# Nanobody substitutions against reactive intermediate/imine deaminase

The target is reactive intermediate/imine deaminase.

Target sequence: MKKVVHTKNAPNPVGPYNQAIISGNFVFTAGQIALHPESGELEDNDIKKQTERVIKNIEAVLLAAGSDLAQVIKTTVFLKNMSDFSSMNEVYGKYFTIDPPARSAVEVSRLPKDVLVEIECIAVLKK

Starting nanobody, numbered sequentially: DVQLVESGGGLVQAGGSLRLSCAASGFTFSKYTMYWGRQAPGKGREWVSGIGQIGSVKAYASSVKGRFTISRDNAKNTLYLQMNNLKPEDTALYYCARSSPRRGTRNTDEYDHWGQGTQVTVSS

The two are predicted to dock like this:
Amino acid sequence: MKKVVHTKNAPNPVGPYNQAIISGNFVFTAGQIALHPESGELEDNDIKKQTERVIKNIEAVLLAAGSDLAQVIKTTVFLKNMSDFSSMNEVYGKYFTIDPPARSAVEVSRLPKDVLVEIECIAVLKK
Amino acid sequence: DVQLVESGGGLVQAGGSLRLSCAASGFTFSKYTMYWGRQAPGKGREWVSGIGQIGSVKAYASSVKGRFTISRDNAKNTLYLQMNNLKPEDTALYYCARSSPRRGTRNTDEYDHWGQGTQVTVSS
């Protein structure tokens, strides 16, 4: 059974997708980019600021789903430039601290709105 | 060694306000998502509110949204719940909880730790 997740504390979808879908004991998030939830404005073109904004958006979606960052089991990190990996990882490690999830990180040709980073995740429900 | 100690409960008239505090020790507070829950007499535990590690991301149960505000002060290792426009149905033991990853072989609850709670009683 598929359940839709929506919250004002994360950016509104700008296309035919939901912020996350719950199926069984799992939450599947859309990829998040560094948009601010209410204003919709893009975060500064700085990898550390964008990574933090992305993770805050993921956190908001997970909380709305009945999960949180500690329940994340897999992340996929899309980078515009692999040279940003260390800076992204510095911020990422501040949020994924306890039993961090499995992770893939890849460089891509281009990201929506020409952002530097996009992250999606799979988490388990708390209850 | 991990301790969560709630305070600020009491008896209040309907429409009134209370501010709950949860003092945390024995762990790095800023690394954890924190929650408020409550348990009314004869009922199971109810999730009330959650707050992300930095304190900018917050979520609320529909029954309290607009009336309750969660916050945290990571410098003071303290979690707060501001409760306004209280109703008799808010009467419960309120407790704070620390989130942690589920560990499949443990006999413990989904939450890693929670406090003993503070009683809130709202009279009509």
């Amino acid at each position: 059974m598929k359940k839709v997740v929506h919250t004002k504390n994360a950016p509104n979808p700008v296309g035919p997708y939901n912020q996350a879908i719950i199926s069984g004991n799992f939450v599947f998030t859309a990829g998040q980019i560094a948009l601010h939830p209410e204003s919709g404005e893009l975060e500064d073109n700085d990898i550390k600021k964008q990574t933090e904004r992305v993770i805050k958006n993921i956190e908001a979606v997970l909380l709305a789903a009945g999960s949180d960052l500690a329940q994340v089991i897999k992340t996929t990190v899309f980078l515009k430039n692999m040279s940003d990996f260390s800076s992204m990882n510095e911020v990422y490690g501040k949020y994924f601290t306890i039993d961090p999830p499995a992770r893939s990180a890849v460089e891509v040709s281009r990201l929506p709105k020409d952002v530097l980073v996009e992250i999606e995740c799979i988490a388990v429900l708390k209850k | 060694d991990v301790q969560l100690v709630e305070s600020g409960g009491g008896l209040v008239q309907a429409g009134g306000s209370l501010r709950l505090s949860c003092a945390a020790s024995g762990f790095t507070f800023s690394k954890y998502t924190m929650y408020w829950g409550r348990q009314a007499p004869g009922k199971g535990r109810e999730w009330v509110s959650g707050i992300g590690q930095i304190g900018s991301v917050k979520a609320y149960a529909s029954s309290v949204k607009g009336r309750f505000t969660i916050s945290r002060d990571n410098a003071k290792n303290t979690l707060y719940l501001q409760m306004n426009n209280l109703k008799p149905e808010d009467t419960a033991l309120y407790y704070c909880a620390r989130s942690s990853p589920r560990r499949g072989t443990r006999n413990t609850d989904e939450y890693d730790h929670w406090g003993q709670g503070t009683q809130v009683t709202v009279s009509s």

Structures and binding changes are computed, not measured, with each outcome reflecting how a prediction model judges the mutant's interface.

## V57A/R102L

Binder V57 in CDR2 rests against target K56, E59, A60 and L63, while R102 in CDR3 hydrogen-bonds to the backbone of target L125. What happens with alanine and leucine in their places?

Result: The mutant ranks far lower than the start, which remains the running best. No reliable pose emerges. Reduced helix packing or a lost hydrogen bond could be responsible.

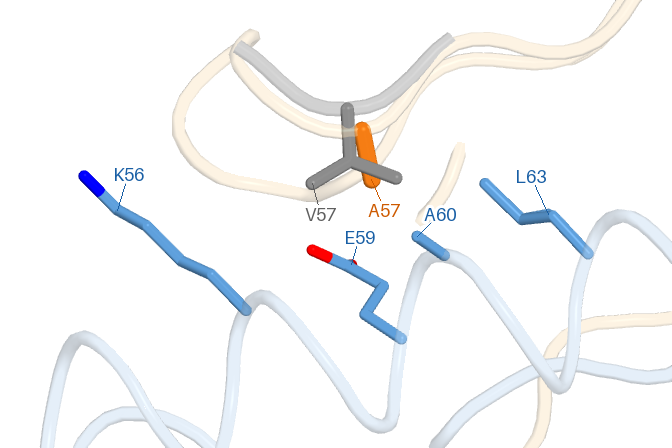
V57A laid onto the earlier pose, with the old side chain gray, the new one orange, and target K56, E59, A60 and L63 blue. In every panel, a dashed line is a polar contact in that particular model; the text counts only contacts that most of the models share.

## S100F/Y111S

In CDR3, the backbone of S100 hydrogen-bonds to target Q71, and Y111 grazes target K126 and K127. How does adding a ring at 100 and removing one at 111 fare?

Result: Predicted affinity decreases sharply, and both substitutions are dropped. The model cannot place the binder with confidence, so contacts offer no explanation.

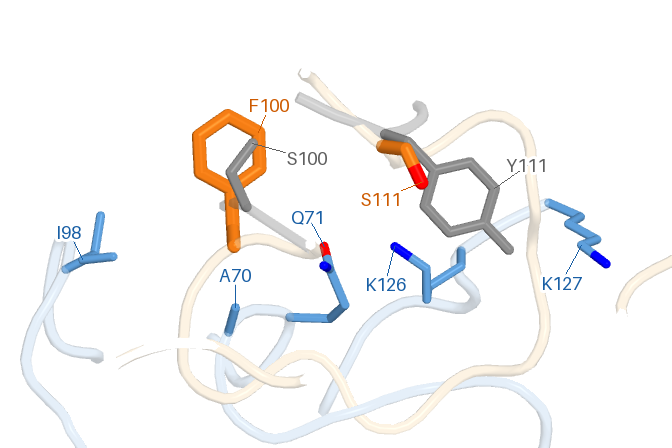
S100F/Y111S overlaid on the earlier pose, near target Q71, K126 and K127.

## I54D/N107D

I54 in CDR2 lies against target Y95, whereas N107 in CDR3 makes no consistent target contact. What do two aspartates do?

Result: This mutant ranks far higher and becomes the running best. D54 trades the packing for a salt bridge with target K56, despite the like charge of target E52 nearby. D107 still has no consistent partner, making the salt bridge the likelier cause, although the substitutions are not tested separately.

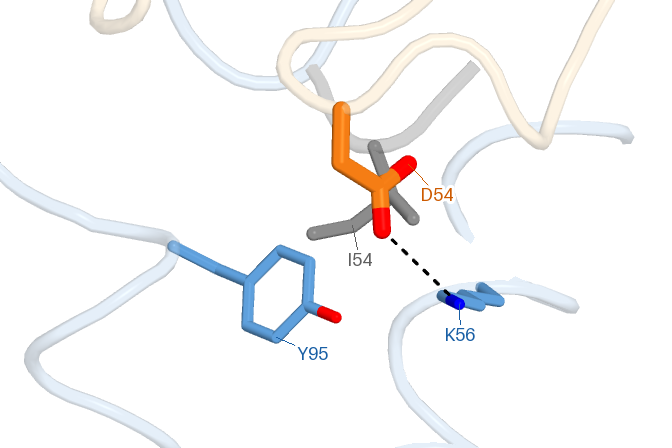
I54D with target K56 and Y95.

## K31R/S100F

In the running best, K31 in CDR1 only brushes target T97 and I98, and binder S100 keeps its backbone bond to target Q71. How do arginine and phenylalanine compare?

Result: Predicted affinity decreases greatly, leaving the running best unchanged. The pose is uncertain. S100F now appears in two heavy losses, which suggests that phenylalanine fits poorly here, though each time it has a companion substitution.

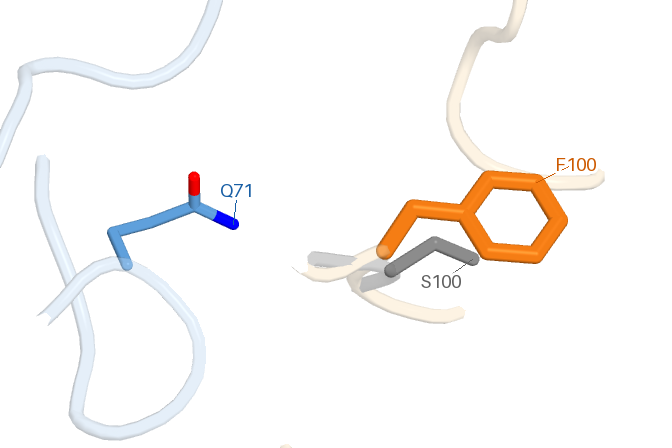
S100F beside target Q71.

## K31S/S99N

S99 in CDR3 hydrogen-bonds to target D68 and Q71, while binder K31 skims target T97 and I98. What follows from serine at 31 and the somewhat longer asparagine at 99?

Result: The pair ranks far lower and is discarded. S31 keeps the same faint contacts, while N99 bonds to target D68 and K126 and loses Q71. Serine's short hydroxyl side chain may be better spaced to link target D68 with Q71.

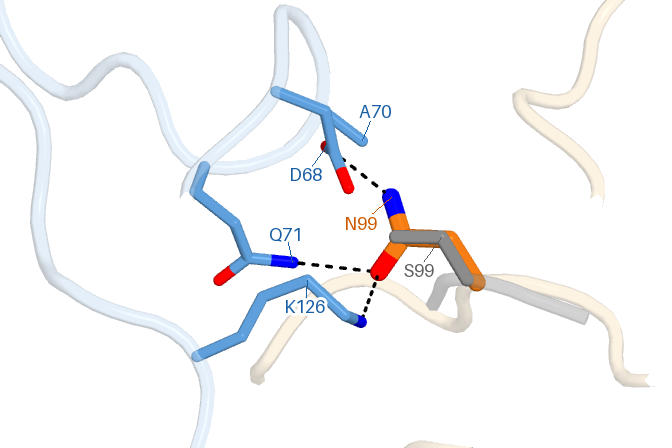
S99N among target D68, A70, Q71 and K126.

## T33S/D54P

T33 in CDR1 sits against target D68, and binder D54 pairs with target K56. Where do serine and proline leave the design?

Result: It ranks far lower than the running best, with no dependable pose. Proline cannot form the salt bridge and may distort CDR2, while serine lacks a methyl group that could aid packing.

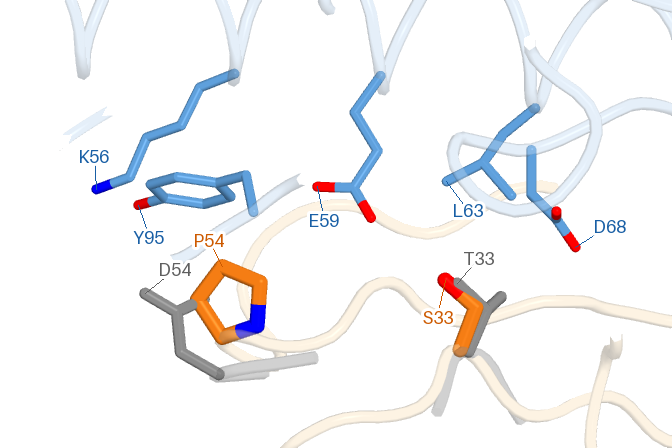
T33S/D54P with target K56, D68 and Y95.

## V57F/P101M

Binder V57 meets target K56, E59 and A60, and P101 in CDR3 meets target A70, I98 and D99. What is the effect of larger hydrophobic side chains at both sites?

Result: Predicted affinity decreases steeply, so neither is kept. No convincing complex is modelled. Phenylalanine may crowd the target helix, and methionine may loosen CDR3. Together with the V57A mutant, this hints that valine's size suits position 57.

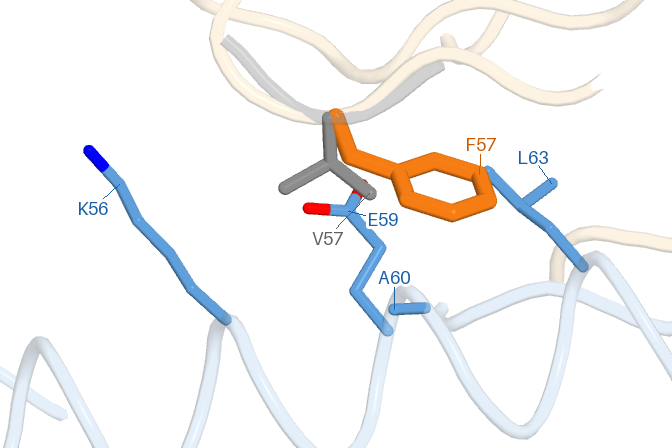
V57F superimposed on the earlier pose, against target K56, E59, A60 and L63.

## S56D/P101Y

Binder S56 in CDR2 hydrogen-bonds to target K56, while binder P101 contacts target A70, I98 and D99. How does the ranking respond to aspartate and tyrosine?

Result: Predicted affinity increases, and both substitutions join I54D/N107D in the running best. Binder D56 lies against target K56 and forms a salt bridge, giving that lysine another acidic partner. Y101 covers target A70 and I98 but not D99. Elsewhere, binder K31 settles onto target I98, and binder R102 loses a backbone hydrogen bond to target Q71. Charge pairing, the broad aromatic surface or both could account for the gain.

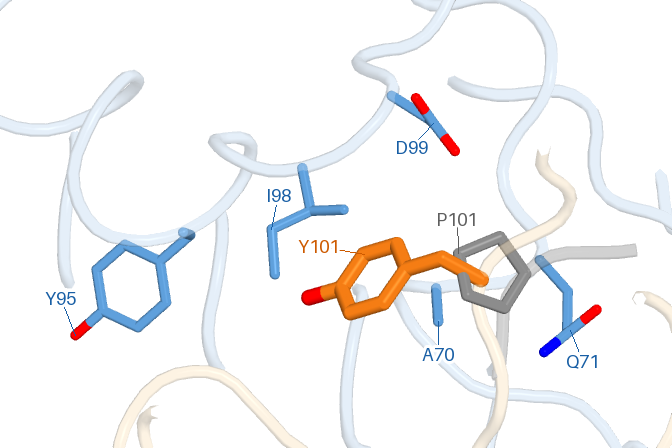
P101Y with target A70, I98 and D99.

## G52R/D112Q

G52 in CDR2 lies just within reach of target E59 and L63, and D112 in CDR3 forms a salt bridge with target K126. What if they become arginine and glutamine?

Result: The mutant ranks far lower and is set aside. Its placement is unreliable. Arginine may not fit where glycine sits, and neutral glutamine cannot preserve the salt bridge.

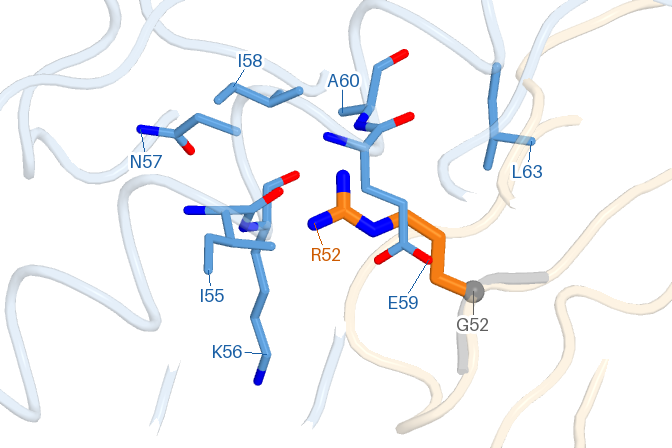
G52R laid onto the earlier pose, by target K56, E59, A60 and L63.

## D54I/Y101P

Binder D54 pairs with target K56, and binder Y101 rests on target A70 and I98. What happens when both revert to their starting residues?

Result: Predicted affinity decreases, so D54 and Y101 stay. I54 returns to target Y95, P101 regains target D99, and binder K31 loses its packing against target I98. Because binder D56 and D107 are still present, at least one of D54 and Y101 appears to contribute in its own right.

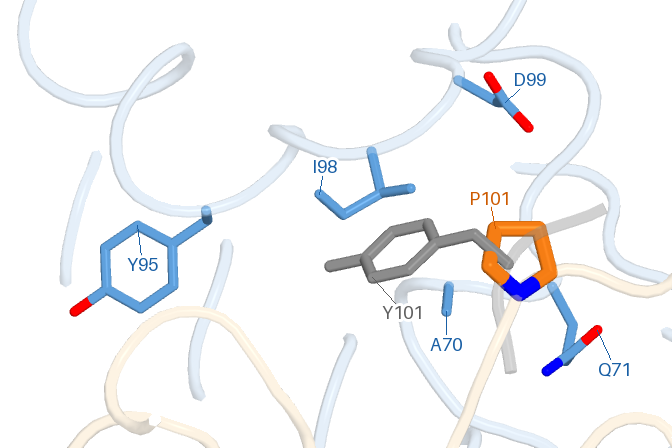
Y101P near target A70, I98 and D99.

## Y35P/S99T

Y35 in CDR1 leans on target L63 and K126 and hydrogen-bonds to target D68. Binder S99 bonds to target D68 and Q71. How do proline and threonine fare here?

Result: A large decrease in predicted affinity rules the pair out, and no trustworthy pose remains. Proline removes tyrosine's aromatic ring and hydroxyl and may disturb the nanobody's fold. Threonine's extra methyl could also crowd position 99.

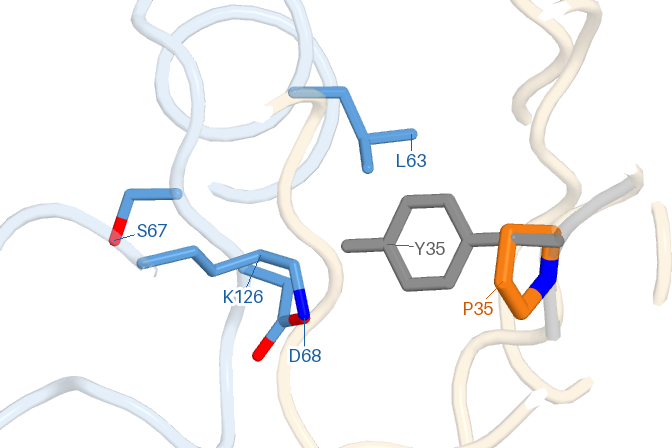
Y35P overlaid on the earlier pose, with target L63, S67, D68 and K126.

## K31N/S100R

Binder K31 now lies along target T97 and I98, and the backbone of binder S100 bonds to target Q71. What do asparagine and arginine change?

Result: This mutant ranks lower, and the running best holds. N31 retains only target T97, while R100 keeps the backbone bond. Binder Y35 gains a hydrogen bond to target K126, and binder V57 and E110 gain packing against target L63 and K127, respectively. However, binder D112 loses its salt bridge to target K126. That loss and the missing contact with target I98 may outweigh the additions.

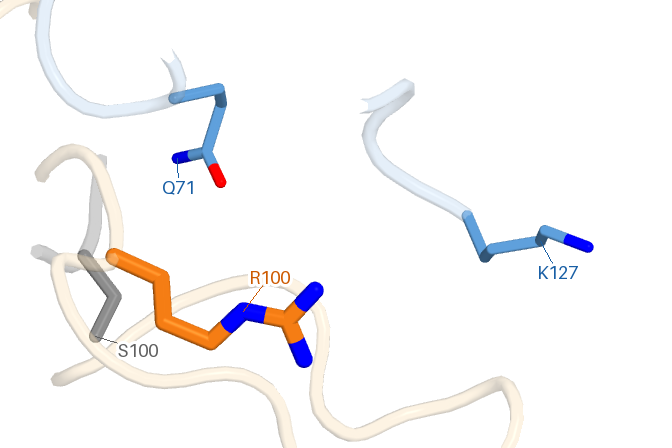
S100R with target Q71 and K127.

## G52L/Y101L

Binder G52 lightly contacts target E59 and L63, and binder Y101 covers target A70 and I98. How does leucine at both positions rank?

Result: It ranks far lower, and neither leucine is retained. The model finds no secure pose. As with G52R, a side chain at 52 may collide with the target helix, though losing the ring at 101 could also matter.

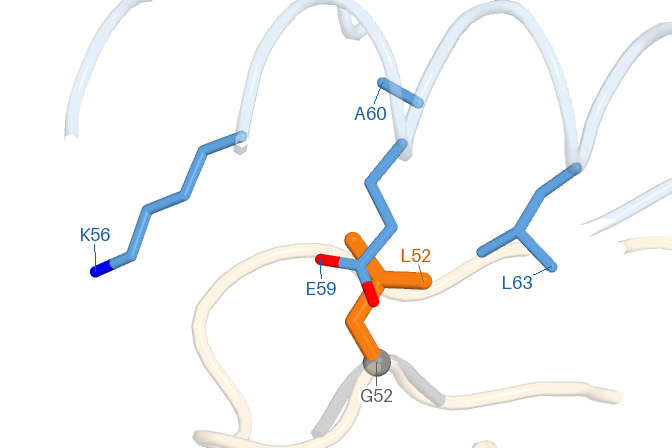
G52L placed on the earlier pose, beside target K56, E59, A60 and L63.

## G52R/Y101L

Binder G52, near target E59 and L63, now becomes arginine, while leucine again replaces binder Y101 over target A70 and I98. What is the expected effect?

Result: Predicted affinity again decreases sharply against the running best, and the pose is unresolved. Every mutant that enlarges G52 fares badly, with a charged or a nonpolar replacement. This suggests a lack of room, although none changes that position alone.

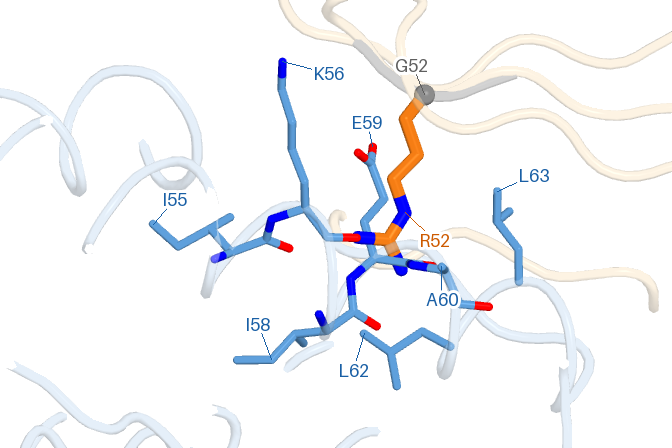
G52R superimposed on the earlier pose, near target E59, A60 and L63.

## Q53I/R103Y

Q53 in CDR2 hydrogen-bonds through its backbone to target E59 and also bonds to the backbone of target Y95. R103 in CDR3 lies against target D99. What comes of isoleucine and tyrosine?

Result: The mutant ranks lower and is not carried forward. I53 keeps the bond to target E59 but merely rests against target Y95, while Y103 moves to target Q71 and V124. The new packing probably does not repay the lost hydrogen bond and the loss of a positive charge near target D99.

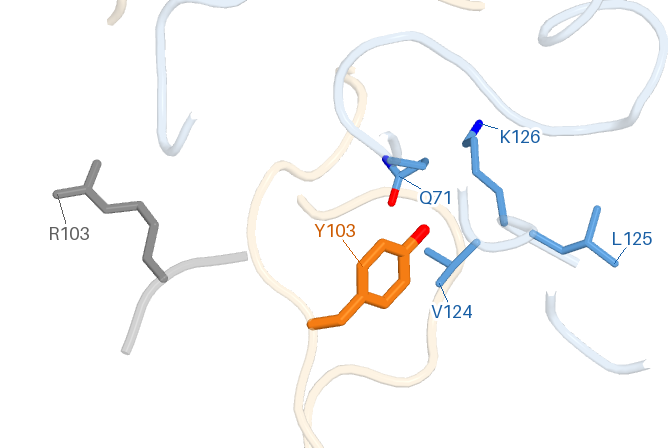
R103Y with the old binder laid onto the new pose, near target Q71 and V124.

## What this target wants from a binder

The best design overall carries I54D/S56D/P101Y/N107D. It ranks far higher than the start, and its interface is predicted with moderate confidence.

Final sequence: DVQLVESGGGLVQAGGSLRLSCAASGFTFSKYTMYWGRQAPGKGREWVSGIGQDGDVKAYASSVKGRFTISRDNAKNTLYLQMNNLKPEDTALYYCARSSYRRGTRDTDEYDHWGQGTQVTVSS

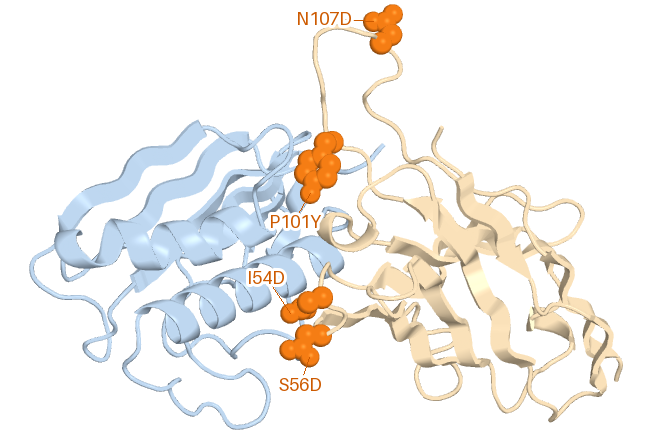
The whole final complex, with the target pale blue, the binder pale orange and side chains that differ from the start as orange spheres.

In CDR2, the predictions favor aspartates at binder positions 54 and 56 around target K56. They also favor a close fit along that helix, with glycine at binder position 52, valine at 57, and a glutamine at 53 that reaches the backbone of target Y95.

Around target D68 and Q71, the favored binder keeps T33, the ring and hydroxyl of Y35, and small polar serines at 99 and 100. Binder K31, Y32 and Y101 supply packing surface for target I98, while binder R103 meets target D99 and acidic binder D112 pairs with target K126. Binder D107 has no evident interface role.

The predictions disfavor bulk at binder position 52, resizing V57 or S99, phenylalanine at 100, proline at 35 or 54, and giving up salt bridges or hydrogen bonds for extra packing. Since the substitutions all come in pairs, each single-position preference remains an inference.